Designing a minibinder against a PemK/MazF family toxin

The surface this binder covers runs along the target's C-terminal helix and onto neighbouring strands and loops, mixing hydrophobic side chains with charged ones. The target is a type II toxin-antitoxin PemK/MazF family toxin from Methanogenium, and the binder is a 73-residue miniprotein that meets it with two helices.

Target sequence: MKGCRPGDVILAPFSLGNSTYPRPLVILSVTGEGTLLVCPFTSKRPIDKPAIACAIHDFHAGGLDLFEDSYILIHEQRTITERSVRHKKGTLEPDYFRTLLESAHSLW

Starting binder: SMTPEEREKRIKKLKQILPMISRFQRAMQQFIDILEAMPGSASTKKELKEAKSLLKSAKVKYVEYEQELKALQ

Backbone model:
């Protein structure tokens, strides 16, 4: 699919807690069959969950509408269909994206 | 050494961990592929080296955990 690559930030429906609504999501990998492995942004620092801070300088391109204190829930990984993607919001810097992936190591 | 309860708990944990490492390996490999397609630069070469090191470490860890799981079963 054109435009959906690892490190991209997209808008798509995502279930978090008891609600589902469009959220910014980081694409971690393209999993084939028109699917993407993603994790969500949140605008509130969670109290009881690990979250990775993301600022405007962590974007290679775009991301201006996400420049307020934003956090990535790297451990809330889900598979979604590419068809659910509404639009692309930006792309993360390669070095930031590597550190984001690396942070998932805390589970193993 | 291990009680039967501790052994079973470890088996379950390893069965959860191995797919997580597999997903990480896929994501890191795709990131490496992206970096290799970019024009070369000092910063790109550094990121590529670090990403390959992380991928290698993940592959080693996968084998270690896989061997541990087999030994417990």
């Amino acid at each position: 699919m054109k435009g959906c690559r690892p490190g991209d930030v997209i808008l798509a429906p995502f279930s978090l807690g008891n609600s589902t609504y469009p959220r910014p999501l980081v694409i971690l990998s393209v999993t084939g069959e028109g699917t993407l492995l993603v994790c969500p942004f949140t605008s509130k620092r969670p109290i009881d969950k690990p979250a990775i801070a993301c600022a405007i300088h962590d974007f290679h391109a775009g991301g201006l509408d996400l420049f307020e204190d934003s956090y990535i829930l790297i451990h809330e990984q889900r598979t979604i269909t590419e068809r659910s993607v509404r639009h692309k919001k930006g792309t993360l810097e390669p070095d930031y994206f590597r550190t984001l992936l690396e942070s998932a190591h805390s589970l193993w | 050494s291990m009680t039967p309860e501790e052994r079973e708990k470890r088996i379950k944990k390893l069965k959860q961990i191995l797919p997580m490492i597999s997903r990480f390996q896929r994501a890191m490999q795709q990131f490496i592929d992206i970096l290799e397609a970019m024009p070369g630069s000092a910063s790109t070469k550094k990121e590529l080296k670090e990403a390959k090191s992380l991928l290698k470490s993940a592959k080693v860890k996968y084998v270690e955990y896989e061997q541990e799981l087999k030994a417990l079963q």

All structures and effects on binding are computed, not measured. Each candidate carries one or more swaps in the binder and is compared with the parent sequence, meaning the best design so far.

What does Ala27Met + Glu47Asp do, when Ala27 on the binder's first helix touches target Leu101, and Glu47 on its second lies near target Asp95 and forms a salt bridge with Arg98? The pair is predicted to diminish binding. The binder cannot be placed reliably, and neither swap can be blamed alone.

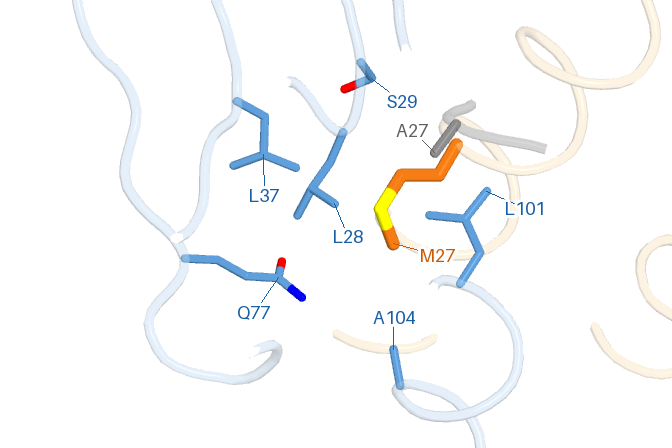
Ala27Met near target Leu28, Leu37 and Leu101, with the old side chain gray, the new one orange and target residues blue. Here and below, any dashes link polar atoms that lie close in one sampled model; the description keeps to bonds found in a majority of the models.

How does Ala27Leu fare by itself at that contact with target Leu101? The modelled interface deteriorates sharply, leaving the binding arrangement uncertain. There may be too little room for leucine.

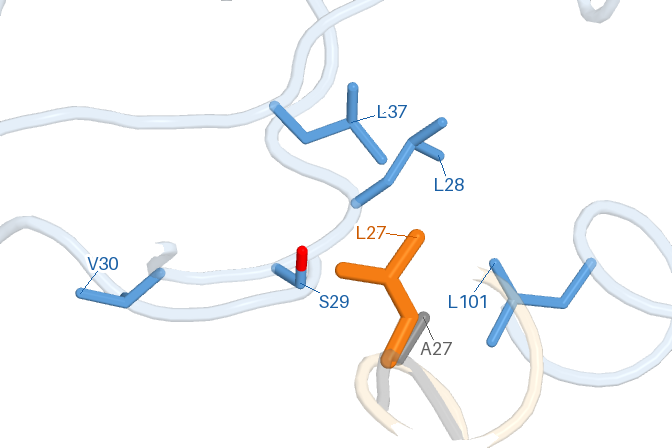
Ala27Leu laid onto the parent's pose, near target Leu28, Leu37 and Leu101.

Binder Gln30 touches target Pro6, Ser29 and Val30 and hydrogen-bonds to the Val30 backbone, so what follows from Gln30Asp? Predicted binding falls steeply, and no dependable placement emerges. Shorter and lacking an amide donor, aspartate probably cannot maintain that bond.

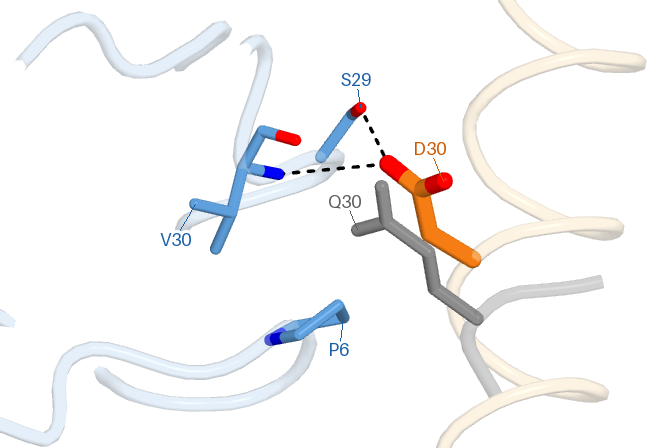
Gln30Asp beside target Pro6, Ser29 and Val30.

What about Ala27Thr, a small polar residue in place of the methyl facing target Leu101? It is predicted to diminish binding greatly, with no trustworthy pose. Every replacement tried here is larger than alanine, which suggests a tight fit.

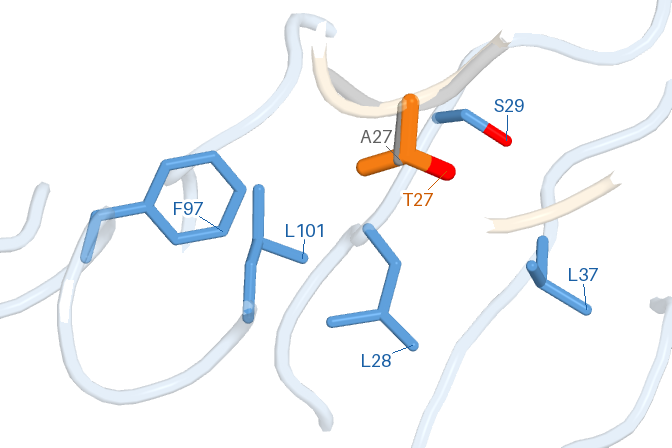
Ala27Thr laid onto the parent's pose, near target Leu28, Phe97 and Leu101.

Earlier in the first helix, Ile17 rests against target Trp108, so what does Ile17Tyr bring? The modelled interface improves greatly, and this candidate becomes the parent sequence. Tyrosine keeps the same partner, and its flat ring may fit the tryptophan better than a branched chain does.

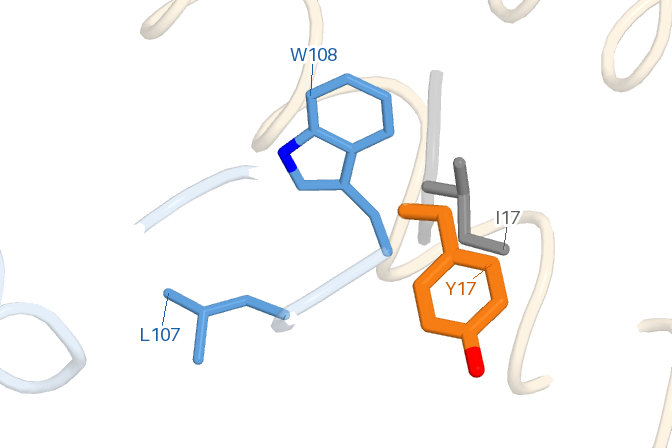
Ile17Tyr beside target Leu107 and Trp108.

What happens with Glu47Phe, where the glutamate touches target Asp95 and pairs with Arg98? Predicted binding drops sharply. Phenylalanine still reaches both residues but loses the salt bridge, and a nonpolar ring is probably poor company for two charged groups.

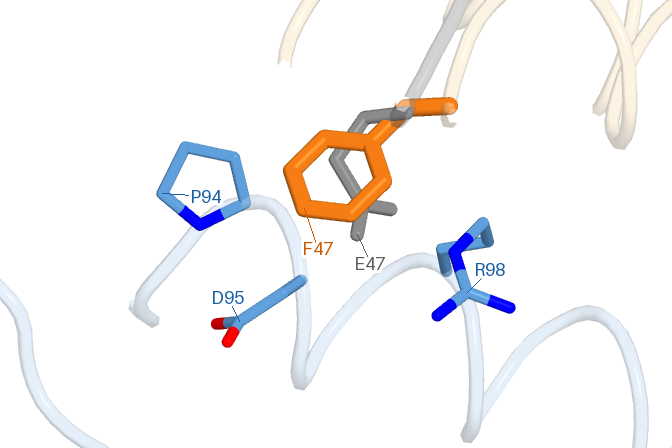
Glu47Phe beside target Pro94, Asp95 and Arg98.

What happens with Met28Thr + Glu47Asn, which replaces that same glutamate and a methionine touching target Leu101? The pair is predicted to boost binding greatly, and both swaps join the parent sequence. Asn47 hydrogen-bonds to target Asp95 and Arg98, plausibly satisfying both without setting one acid beside another. Thr28 only grazes target Leu101, while binder Phe31 now reaches it and binder Phe24 gains target Ala104 and His105. Some other contacts are lost, and neither swap can take sole credit.

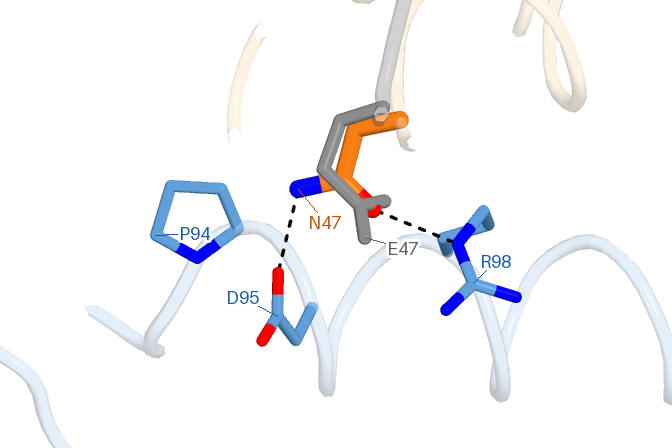
Glu47Asn beside target Pro94, Asp95 and Arg98.

How does the interface respond to Gln30Lys + Phe31Leu, changing the partner of the target's Val30 backbone and a ring lying among target Pro94, Phe97, Arg98 and Leu101? In the model it deteriorates badly, and the binder's position becomes unclear. Losing the amide, the ring or both could be responsible.

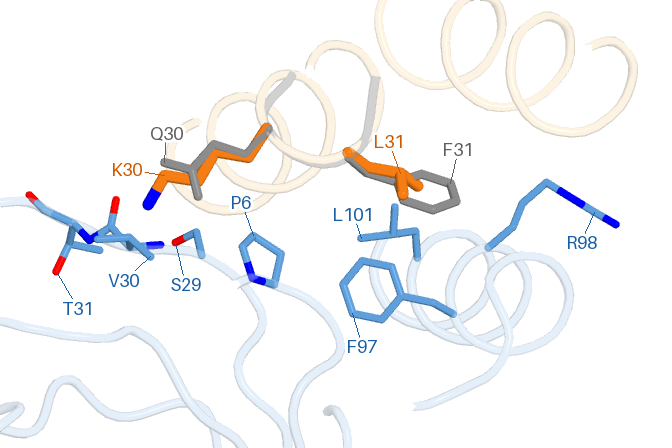
Gln30Lys + Phe31Leu laid onto the parent's pose, near target Val30, Phe97 and Leu101.

Binder Lys46 sits near target Arg98, another positive charge, so what does Lys46Ala do? Predicted binding is about the same, and the parent sequence stays. Alanine makes no consistent target contact, and the repulsion it removes was probably minor.

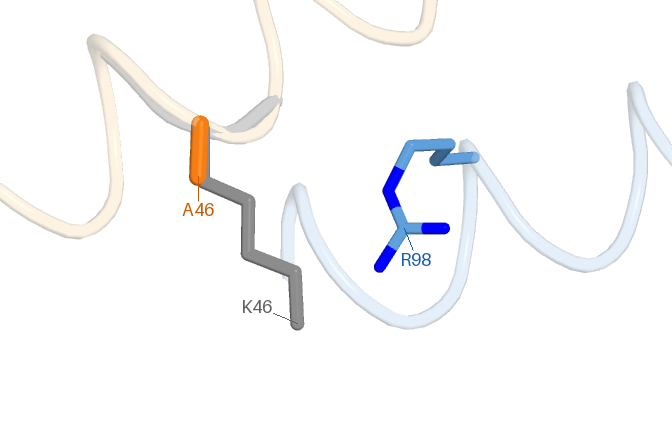
Lys46Ala near target Arg98.

What comes of Tyr17Phe + Glu50Tyr, altering the ring against target Trp108 and a glutamate salt-bridged to target Arg98? The modelled interface holds roughly level, and neither swap is kept. Both new rings touch the old partners, hinting that the hydroxyl and the salt bridge are dispensable.

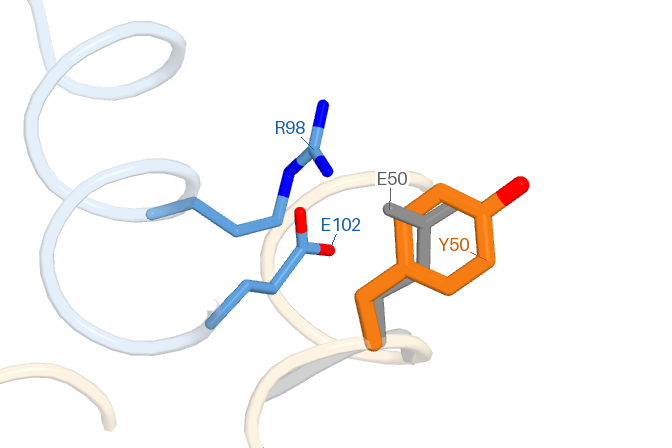
Glu50Tyr beside target Arg98 and Glu102.

What if Phe31Tyr adds a hydroxyl to the ring among target Pro94, Phe97, Arg98 and Leu101? The swap is predicted to diminish binding. Tyrosine keeps those neighbours and adds a hydrogen bond to the Pro94 backbone, so the contacts offer no clear explanation. Perhaps stripping water from the hydroxyl costs more than the bond returns.

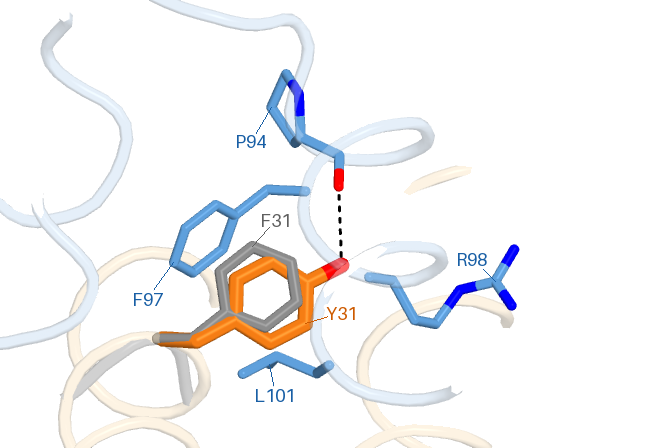
Phe31Tyr among target Pro94, Phe97, Arg98 and Leu101.

And Phe31Ile + Asn47Tyr, replacing that ring along with the amide bonded to target Asp95 and Arg98? The modelled interface deteriorates severely, with no reliable placement. Isoleucine may underfill one site and tyrosine may crowd the other, but their effects cannot be separated.

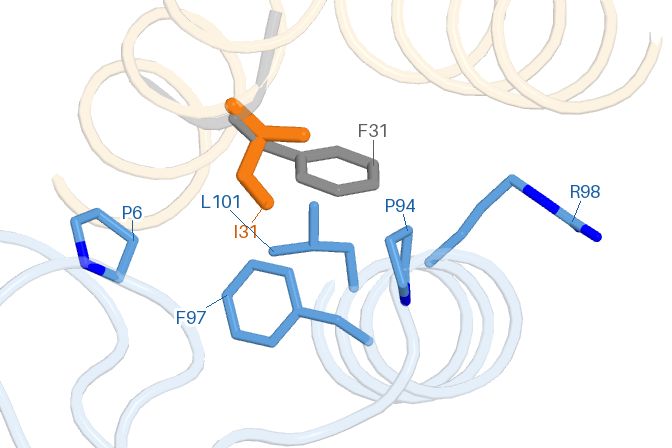
Phe31Ile laid onto the parent's pose, near target Pro94, Phe97 and Leu101.

What does Ile34Val change by shortening a side chain that touches target Arg5 and Pro6? Predicted binding scarcely moves, and isoleucine stays. Valine just brushes target Pro6, suggesting that this loop contact contributes little.

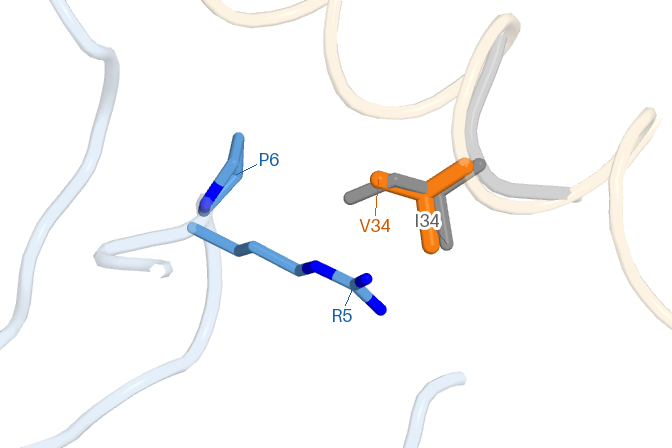
Ile34Val beside target Arg5 and Pro6.

How does Asn47His + Ala58Val fare, given the asparagine's bonds to target Asp95 and Arg98 and the alanine's contact with target Trp108? It is predicted to diminish binding greatly. His47 touches target Asp95 but makes neither bond, Val58 meets target His105 instead, and contacts shift along the first helix. The lost bonds, the added bulk or both may unsettle the fit.

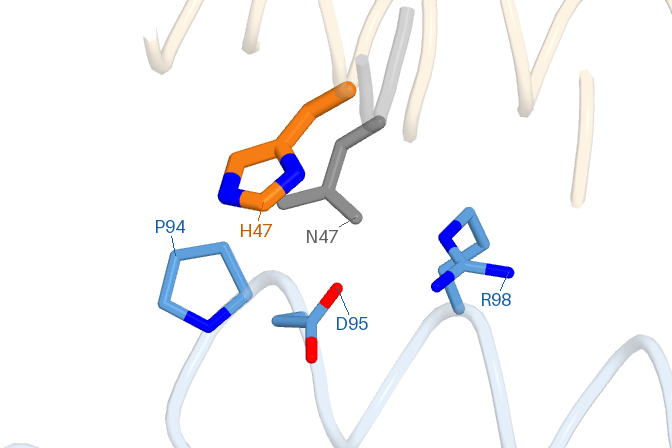
Asn47His beside target Pro94, Asp95 and Arg98.

Binder Arg26 touches target Ser29 and Thr31 and hydrogen-bonds to the latter's backbone, so what follows from Arg26Lys? Predicted binding is essentially unchanged, and the swap is not kept. Lysine has no lasting target contact, so the arginine's bond seems to add little.

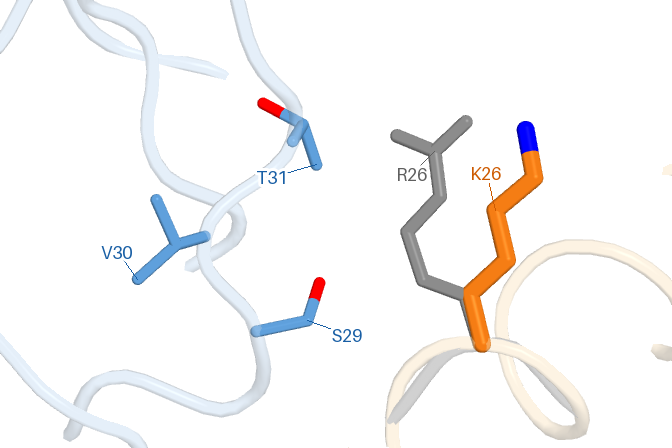
Arg26Lys near target Ser29, Val30 and Thr31.

What about Arg23Tyr + Ser57Ala, where the arginine lies against target Leu37 and the serine hydrogen-bonds to target His105? The modelled interface deteriorates. Tyr23 still meets target Leu37, but Ala57 loses the bond, and binder Phe24 trades target His105 for Leu28, Ile74 and Gln77. A looser hold on that histidine may contribute, though either swap could be responsible.

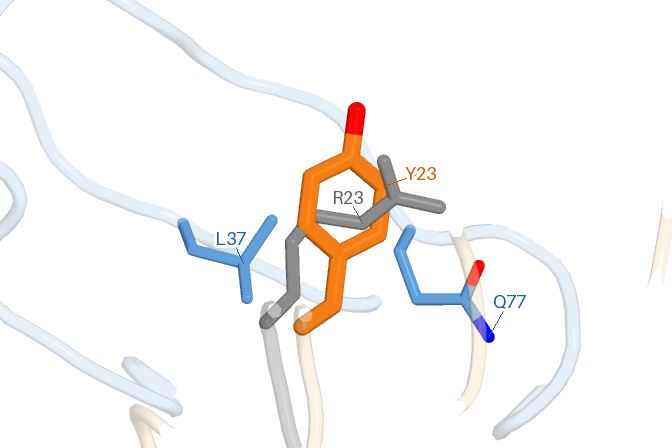
Arg23Tyr beside target Leu37 and Gln77.

What does Glu50Ala do by removing a charge paired with target Arg98 and close to target Glu102? Computed binding holds steady, and the parent sequence stands. Alanine still touches the arginine, and relief from the nearby acid may offset the lost salt bridge.

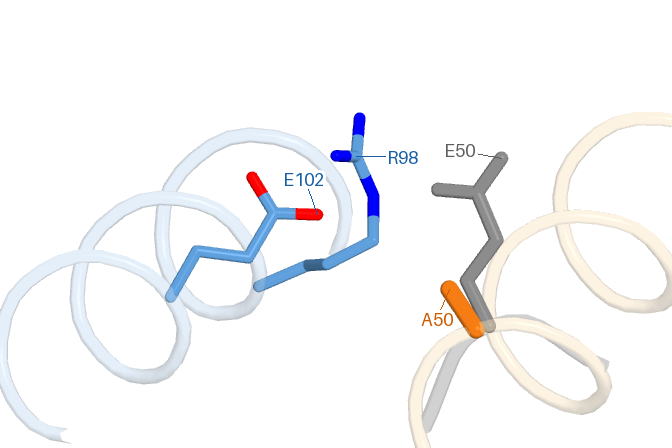
Glu50Ala beside target Arg98 and Glu102.

What if Arg26Glu reverses the charge that meets target Ser29 and Thr31? The modelled interface fares about the same, and arginine stays. Glutamate only skims target Val30 and Thr31, again suggesting a permissive position.

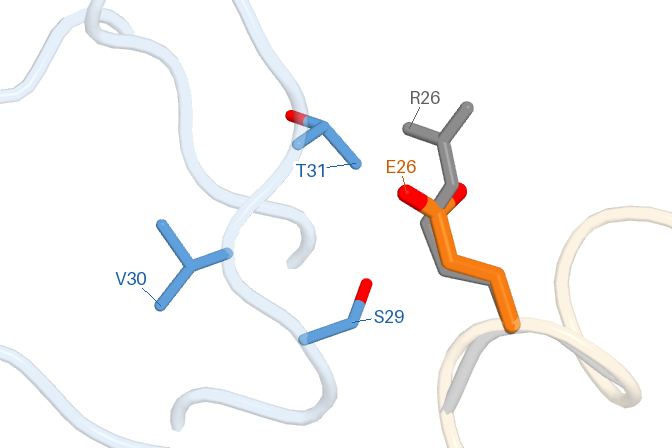
Arg26Glu near target Ser29, Val30 and Thr31.

What comes of Met20Leu + Lys61Tyr, when both old residues touch target Trp108 and the methionine also reaches Leu107? Predicted binding falls steeply, and the binder has no well-defined position. Either a branched leucine or a rigid ring might disturb the fit around the tryptophan.

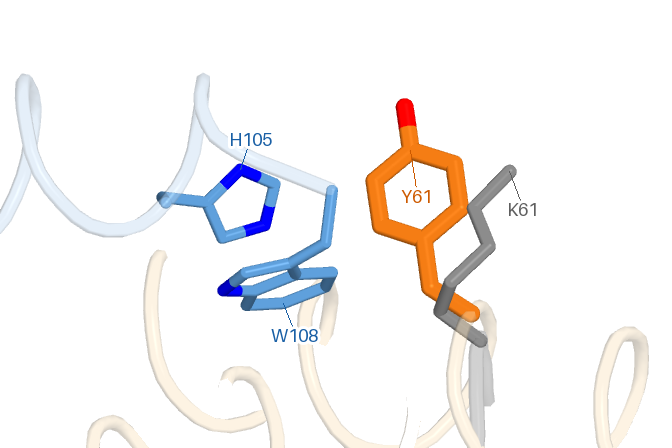
Lys61Tyr laid onto the parent's pose, near target His105 and Trp108.

The best candidate overall carries Ile17Tyr + Met28Thr + Glu47Asn. Its interface is modelled with confidence, and it is predicted to bind far better than the start.

Final binder: SMTPEEREKRIKKLKQYLPMISRFQRATQQFIDILEAMPGSASTKKNLKEAKSLLKSAKVKYVEYEQELKALQ

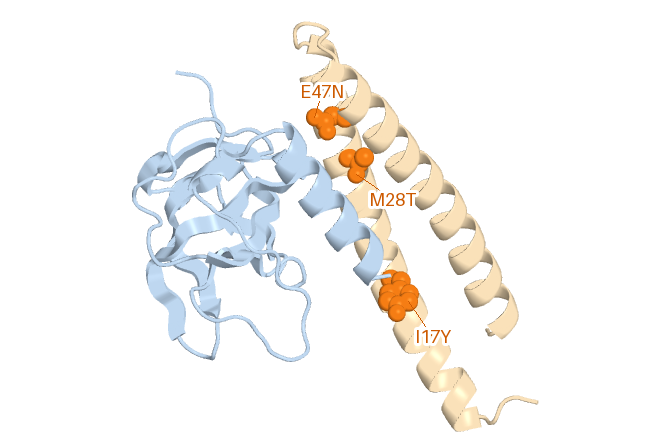
The final complex, with the target pale blue, the binder pale orange and the side chains from Ile17Tyr + Met28Thr + Glu47Asn as orange spheres.

The predictions favor close hydrophobic packing around the target's C-terminal helix and Trp108. That means an aromatic ring at binder position 17 and phenylalanine at 31, where even an added hydroxyl is unfavorable. Binder Met20, Ile21, Phe24, Ala58, Lys61 and Tyr65 also surround the tryptophan, though none is tested alone. Position 27 is best kept as small as alanine.

For polar contacts, the predictions favor neutral amides: binder Gln30 for the target's Val30 backbone, and Asn47, in the company of Thr28, for target Asp95 and Arg98. Binder Ser57 may help at target His105, while binder positions 26, 34, 46 and 50 tolerate the swaps tried. The predictions argue against extra bulk at 27, aspartate at 30, rings at 47, and combining leucine at 20 with tyrosine at 61.